# Side-chain substitutions in a nanobody against an archaeal PqqD family protein

The target is a PqqD family protein from Archaea, possibly a single domain of it.

Target sequence: MLIPDDKIPVRLPVKWYFDDNIPNIIIIEYEKKFSKIESFLSKLLKSPTSVKRTLDVMNSRLWFLMDGNNNFSDIIDMMESEFKEDIIPSKQRITTSIMNFIELRLVTLLTKSEELCWSIEPFKIPNS

Starting nanobody, 117 residues: QVQLVESGGGLVQSGDSLRLSCTASGRTISTFDLGWYRQAPGKRRELVADITDDGSTDYADSVKGRFTISRDNTKDTVYLQMNSLKPEDTAVYYCNAFDYKEDKAYWGKGTQVTVSS

A model of the two together, with the target as the first chain:
Amino acid sequence: MLIPDDKIPVRLPVKWYFDDNIPNIIIIEYEKKFSKIESFLSKLLKSPTSVKRTLDVMNSRLWFLMDGNNNFSDIIDMMESEFKEDIIPSKQRITTSIMNFIELRLVTLLTKSEELCWSIEPFKIPNS
Amino acid sequence: QVQLVESGGGLVQSGDSLRLSCTASGRTISTFDLGWYRQAPGKRRELVADITDDGSTDYADSVKGRFTISRDNTKDTVYLQMNSLKPEDTAVYYCNAFDYKEDKAYWGKGTQVTVSS
């Protein structure tokens, strides 16, 4: 599967924030996709319908870079600069991560940065 | 479990051509992305060319127009045709196969290409 170099992967407006304990680690909270039967059972059992996912170091950095200002080629260059030998084959590994995010409806691809019309900011920590 | 074996490297003169081959054993690789990377002394391993399972290709700027990647899925083999070789192309060339389903990269042991002036 191929992401064109000039496409702009960008995170969708979901709840995410930095881990309080581990620097630069990102946590995402999103709604589970259920079948009709799973939805019914979830409501009947009062089961939680959301998932809390802690991203590893590489995926946390990737998530942060998907802010609407970086096309796929830019992202590859920045990730290679930071992770060097640990991320090769870089294009394929980054593609896998982005496609997984797209399947979970956490990321989308833009043709132009001007198409971005939603907040990409992390969830605000209440009060000061 | 995929083993990749490169062949076709050697010592050539500037301007010469060389064809690298990489053959997979263990599993068919028709659904994998295939590629060639190279590493010159003192440098990190860099992409030379890759080819997707549907045949789309990408090349490093330094080799565009001179190198051609191709694949033969019936032989589980990827090729790199290297024309107009320059001393700067001197490196160990590594074959790569990437399986998206397993999120797994396979690497060959490399073949040396040396281009003398």

Nothing here is measured: both the structures and the effects on binding are computed predictions. Residues are numbered sequentially along each chain, without an antibody numbering scheme.

The starting design sits over the target's loop residues Ile88 and Pro89 and the helix that follows. The binder's framework residues Tyr37, Arg45 and Trp107 cover this loop, while its Arg44 hydrogen-bonds to the backbone of target Glu80. From CDR2, Asp50 and Asp58 form salt bridges with target Lys91. Asp33 in CDR1 meets target Gln92, and CDR3 lies along the target from Pro89 to Thr96. Each round makes one substitution in the running best, initially this design.

## Round 1: Asp33Asn

Binder Asp33 rests against target Gln92. If the binder undergoes Asp33Asn, its complex is predicted to form far less readily. No reliable pose emerges. Asparagine keeps the size but loses the charge, suggesting that the carboxylate matters.

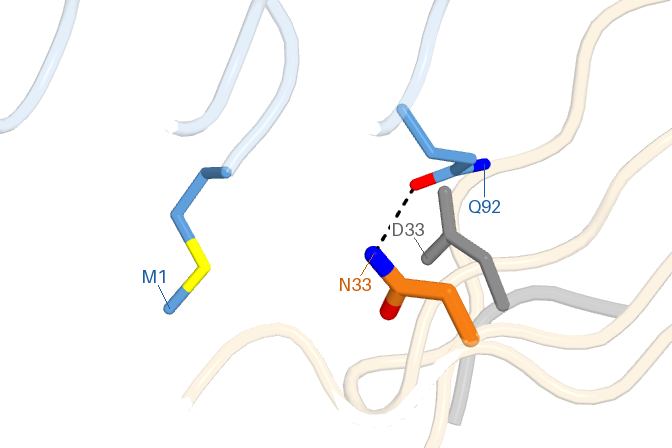
Asp33Asn near target Met1 and Gln92, with the old side chain gray, the new one orange and target residues blue. These views use one predicted model apiece and draw its polar contacts as dashes; some don't hold up in repeat predictions, and the text doesn't count them.

## Round 2: Thr28Ser

Binder Thr28, in CDR1, has no lasting contact with the target. Following Thr28Ser, the target is expected to be bound about as well as by the running best. Serine also stays clear, so the missing methyl probably has little to contribute. Threonine stays.

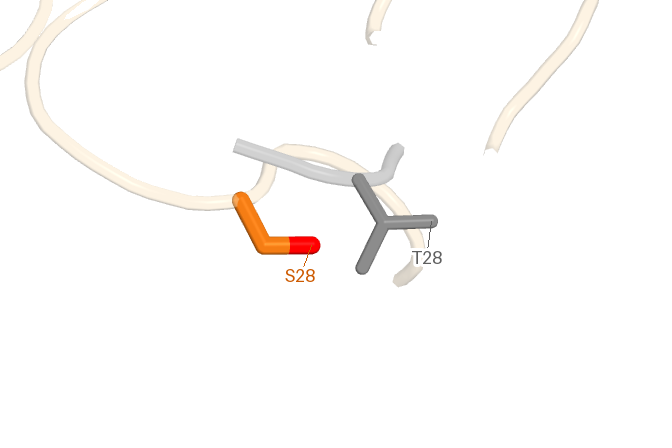
Thr28Ser, with no target residue close enough to draw.

## Round 3: Tyr100Phe

Binder Tyr100, in CDR3, lies against target Gln92 and Thr95. Carrying Tyr100Phe, the binder is improved in predicted binding over the running best. Phenylalanine keeps these contacts and adds target Met1. A ring without a hydroxyl may better suit that nonpolar neighbor. The substitution is carried forward.

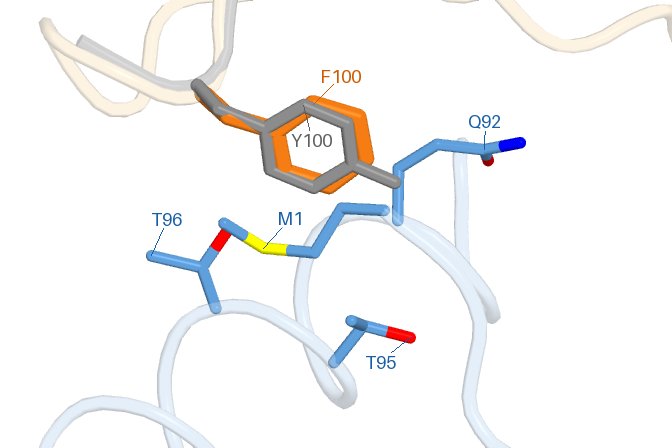
Tyr100Phe with target Met1, Gln92, Thr95 and Thr96.

## Round 4: Asn96Gln

Binder Asn96, in CDR3, touches target Pro89. With Asn96Gln, the modelled complex forms much less readily, and its arrangement is uncertain. A longer, more flexible amide may be hard to settle beside the proline. Asparagine stays.

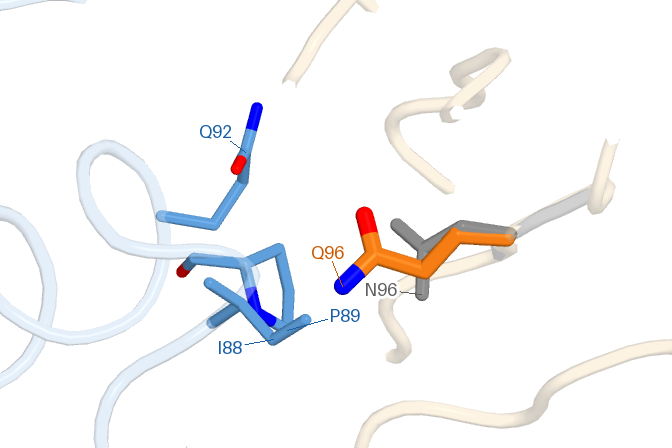
Asn96Gln laid onto the earlier pose, with target Ile88, Pro89 and Gln92.

## Round 5: Phe100Val

Binder Phe100 contacts target Met1, Gln92 and Thr95. Following Phe100Val, the target is predicted to be bound far worse than by the running best. The binder finds no dependable placement. Valine is nonpolar but probably too short to span the surface the ring covers.

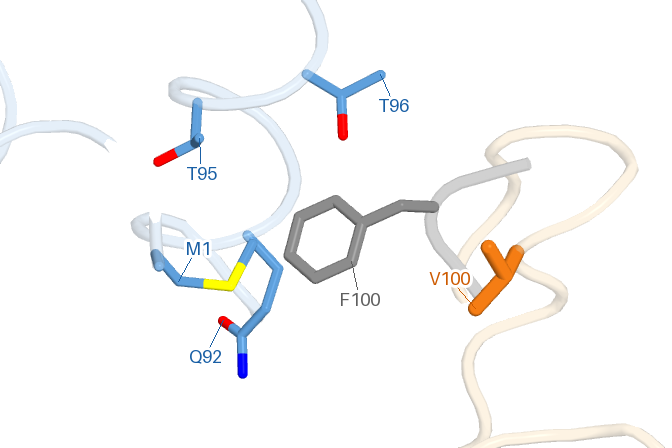
Phe100Val with target Met1, Gln92, Thr95 and Thr96.

## Round 6: Phe100Asp

The binder's Phe100 ring, still against target Met1, Gln92 and Thr95, gives way to a carboxylate. Carrying Phe100Asp, the binder is severely impaired in computed binding. No trustworthy pose results. Aspartate likely sacrifices the ring's surface while bringing charge to an uncharged patch.

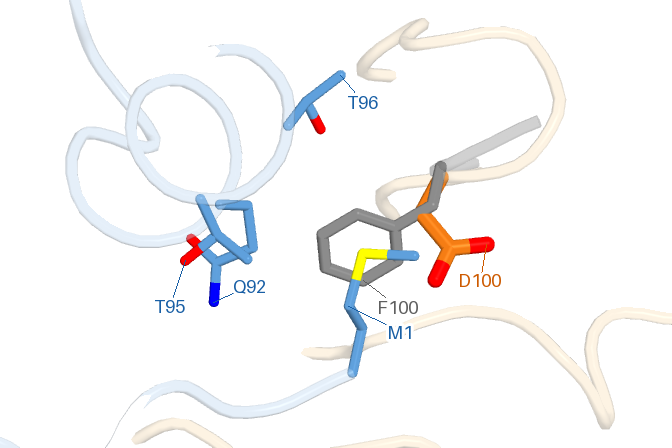
Phe100Asp laid onto the earlier pose, with target Met1, Gln92, Thr95 and Thr96.

## Round 7: Asp50Glu

Binder Asp50 forms a salt bridge with target Lys91 and a hydrogen bond with target Gln92. If the binder undergoes Asp50Glu, its complex is expected to form far less readily. The pose becomes uncertain. Since the charge is unchanged, the extra methylene may push the carboxylate out of register with its partners.

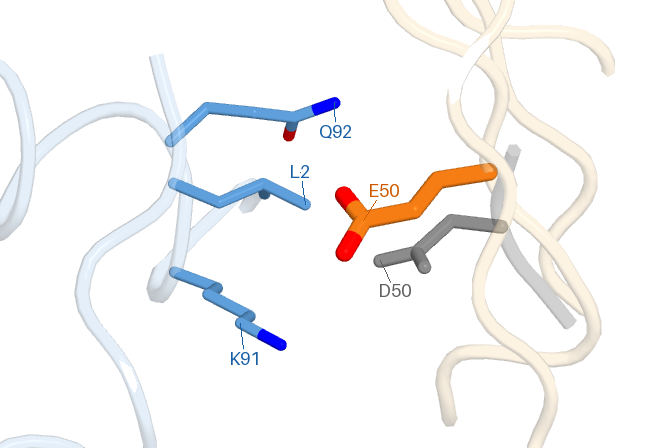
Asp50Glu with target Leu2, Lys91 and Gln92.

## Round 8: Phe98Trp

Binder Phe98, in CDR3, nestles against target Pro89, Gln92 and Arg93. Following Phe98Trp, the target is predicted to be bound much worse than by the running best. No convincing complex appears. Tryptophan is aromatic too, but may be too bulky for this space.

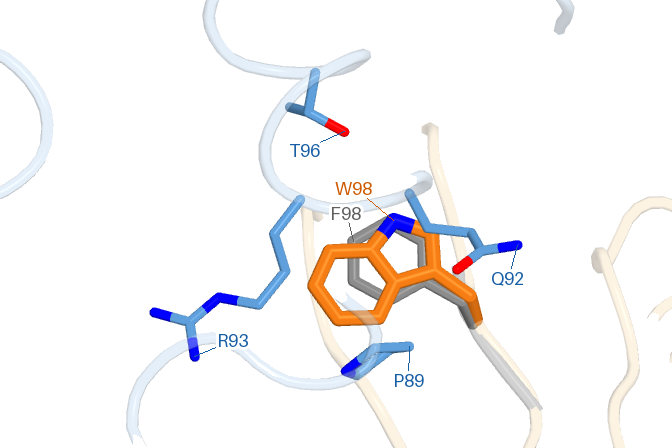
Phe98Trp laid onto the earlier pose, with target Pro89, Gln92, Arg93 and Thr96.

## Round 9: Phe98Thr

A small polar side chain replaces the binder's ring beside target Pro89, Gln92 and Arg93. Carrying Phe98Thr, the binder is greatly impaired in modelled binding. Its placement is unresolved. Threonine would probably leave much of the ring's space empty.

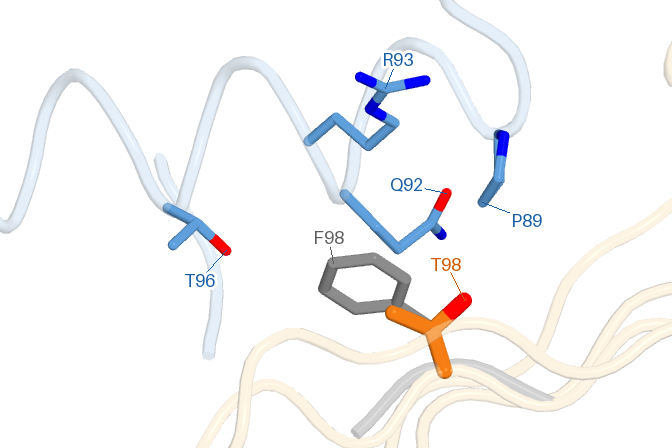
Phe98Thr laid onto the earlier pose, with target Pro89, Gln92, Arg93 and Thr96.

## Round 10: Phe98Leu

Leucine takes the place of binder Phe98, against the same target residues. With Phe98Leu, the complex is predicted to form far less readily, again without a reliable pose. Nonpolar character alone seems insufficient; the site may need a flat ring of phenylalanine's size. Phe98 stays.

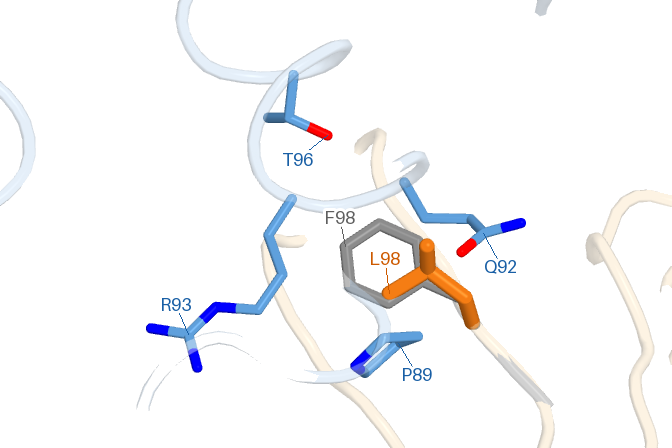
Phe98Leu laid onto the earlier pose, with target Pro89, Gln92, Arg93 and Thr96.

## Round 11: Asn96Tyr

Binder Asn96 still touches only target Pro89. Following Asn96Tyr, the target is expected to be bound better than by the running best. Tyrosine keeps that contact and reaches target Gln92, both touching it and hydrogen-bonding to it. Elsewhere, binder Tyr37 gains a hydrogen bond to the backbone of target Ser90, and binder Arg45 a salt bridge with target Glu85. Aromatic rings pair well with proline, which may explain why tyrosine helps where glutamine does not. The substitution is carried forward.

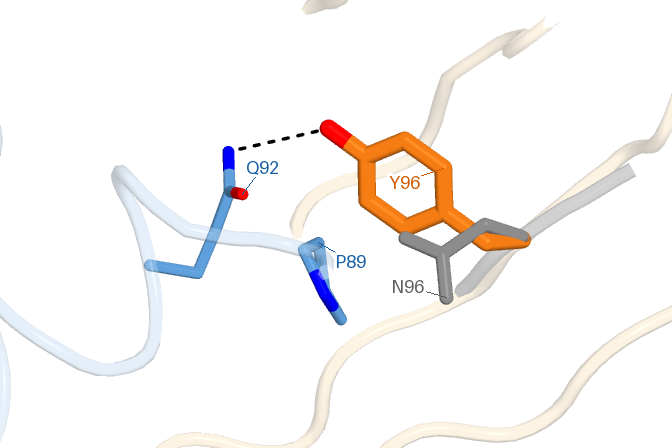
Asn96Tyr with target Pro89 and Gln92.

## Round 12: Thr28Ser

Binder Thr28 remains away from the target in the design with Tyr96. Carrying Thr28Ser, the binder is essentially unchanged in predicted binding. Serine makes no persistent contact. Binder Arg44 comes against target Glu85 while binder Arg45 loses its salt bridge there, shifts that the contacts at position 28 do not explain. Threonine stays.

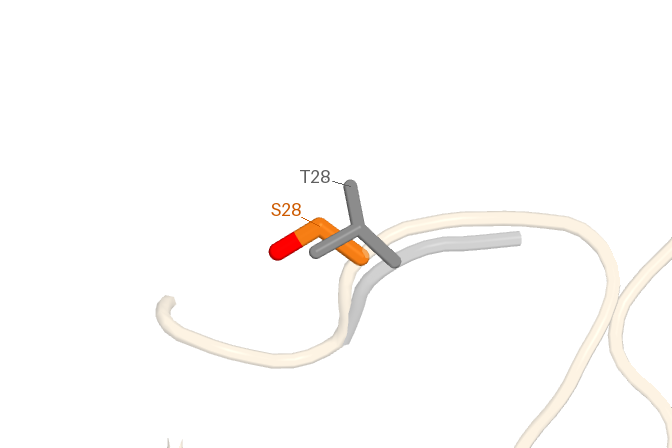
Thr28Ser, with no target residue within drawing range.

## Round 13: Phe100Val

In the running best, binder Phe100 now lies against target Gln92 and Thr95. If this binder undergoes Phe100Val, its complex is predicted to form far less readily. Valine only grazes target Thr96, and binder Asp33 loses a hydrogen bond to target Gln92. The ring may therefore also help to hold neighboring contacts in place.

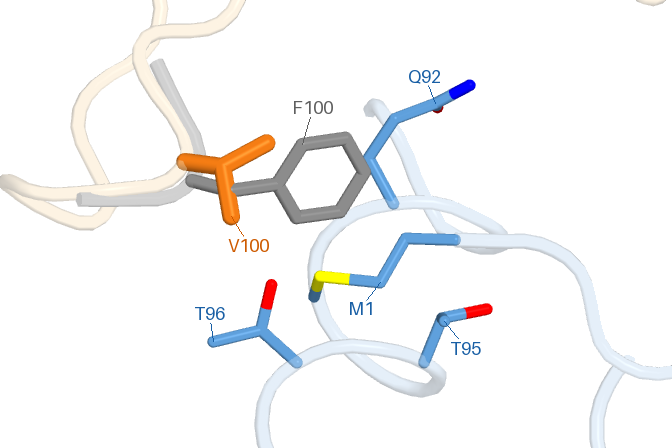
Phe100Val with target Met1, Gln92, Thr95 and Thr96.

## Round 14: Asp33Leu

Binder Asp33 both touches and hydrogen-bonds to target Gln92. Following Asp33Leu, the target is expected to be bound far worse than by the running best. No dependable pose is found. Leucine cannot make the side-chain hydrogen bond, and since asparagine also fares poorly, a charged acceptor seems preferred.

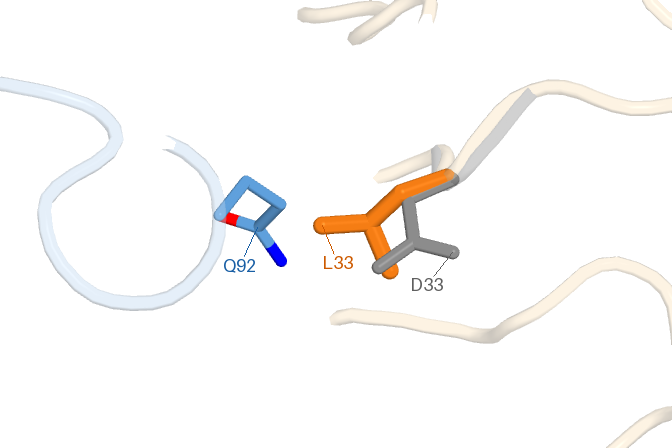
Asp33Leu laid onto the earlier pose, with target Gln92.

## Round 15: Ser56Ile

Binder Ser56, in CDR2, just brushes target Leu2. Carrying Ser56Ile, the binder is improved in predicted binding over the running best. Isoleucine settles against that leucine, plausibly turning a glancing touch into a useful hydrophobic contact. The substitution is carried forward.

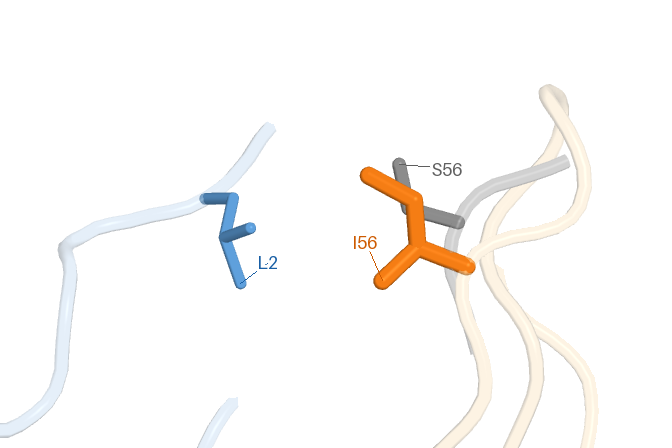
Ser56Ile with target Leu2.

## Round 16: Phe98Glu

Binder Phe98 now rests against target Gln92 and Arg93. With Phe98Glu, the modelled complex forms much less readily and has no well-defined pose. Glutamate could in principle pair with the arginine, but that apparently cannot replace the ring's fit. Phenylalanine stays.

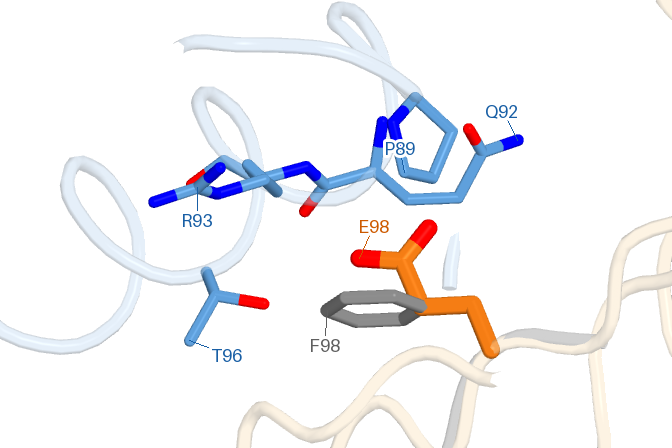
Phe98Glu laid onto the earlier pose, with target Pro89, Gln92, Arg93 and Thr96.

## The resulting design

The overall best comes from round 15 and combines Tyr100Phe, Asn96Tyr and Ser56Ile. Its predicted binding is far better than the starting design's, although confidence in the modelled interface is only moderate.

Final sequence: QVQLVESGGGLVQSGDSLRLSCTASGRTISTFDLGWYRQAPGKRRELVADITDDGITDYADSVKGRFTISRDNTKDTVYLQMNSLKPEDTAVYYCYAFDFKEDKAYWGKGTQVTVSS

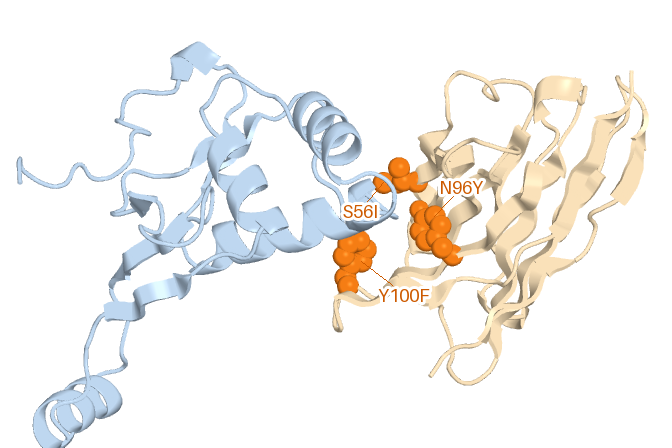
The whole final complex, target pale blue and binder pale orange, with side chains that differ from the start as orange spheres.

## What this target wants from a binder

The predictions favor aromatic and acidic side chains gathered around target Gln92. In the binder's CDR3, they favor tyrosine at 96, spanning target Pro89 and Gln92; phenylalanine at 98, against target Gln92 and Arg93; and phenylalanine at 100, over target Met1, Gln92 and Thr95. They also favor aspartate at binder positions 33 and 50, both hydrogen-bonding to target Gln92, with Asp50 pairing with target Lys91 as well. At binder position 56, isoleucine suits target Leu2 better than serine does.

The binder's Asp58 salt bridge to target Lys91 and its framework cover of target Ile88 and Pro89 persist, but no substitution tests them. Binder position 28 appears indifferent between threonine and serine.

The predictions argue against removing the charge at binder position 33, lengthening the acid at 50, placing glutamine at 96, shrinking the ring at 100 to valine or aspartate, and every replacement tried at 98. Even conservative substitutions can be costly here, so the predictions favor matching length and shape as closely as chemistry.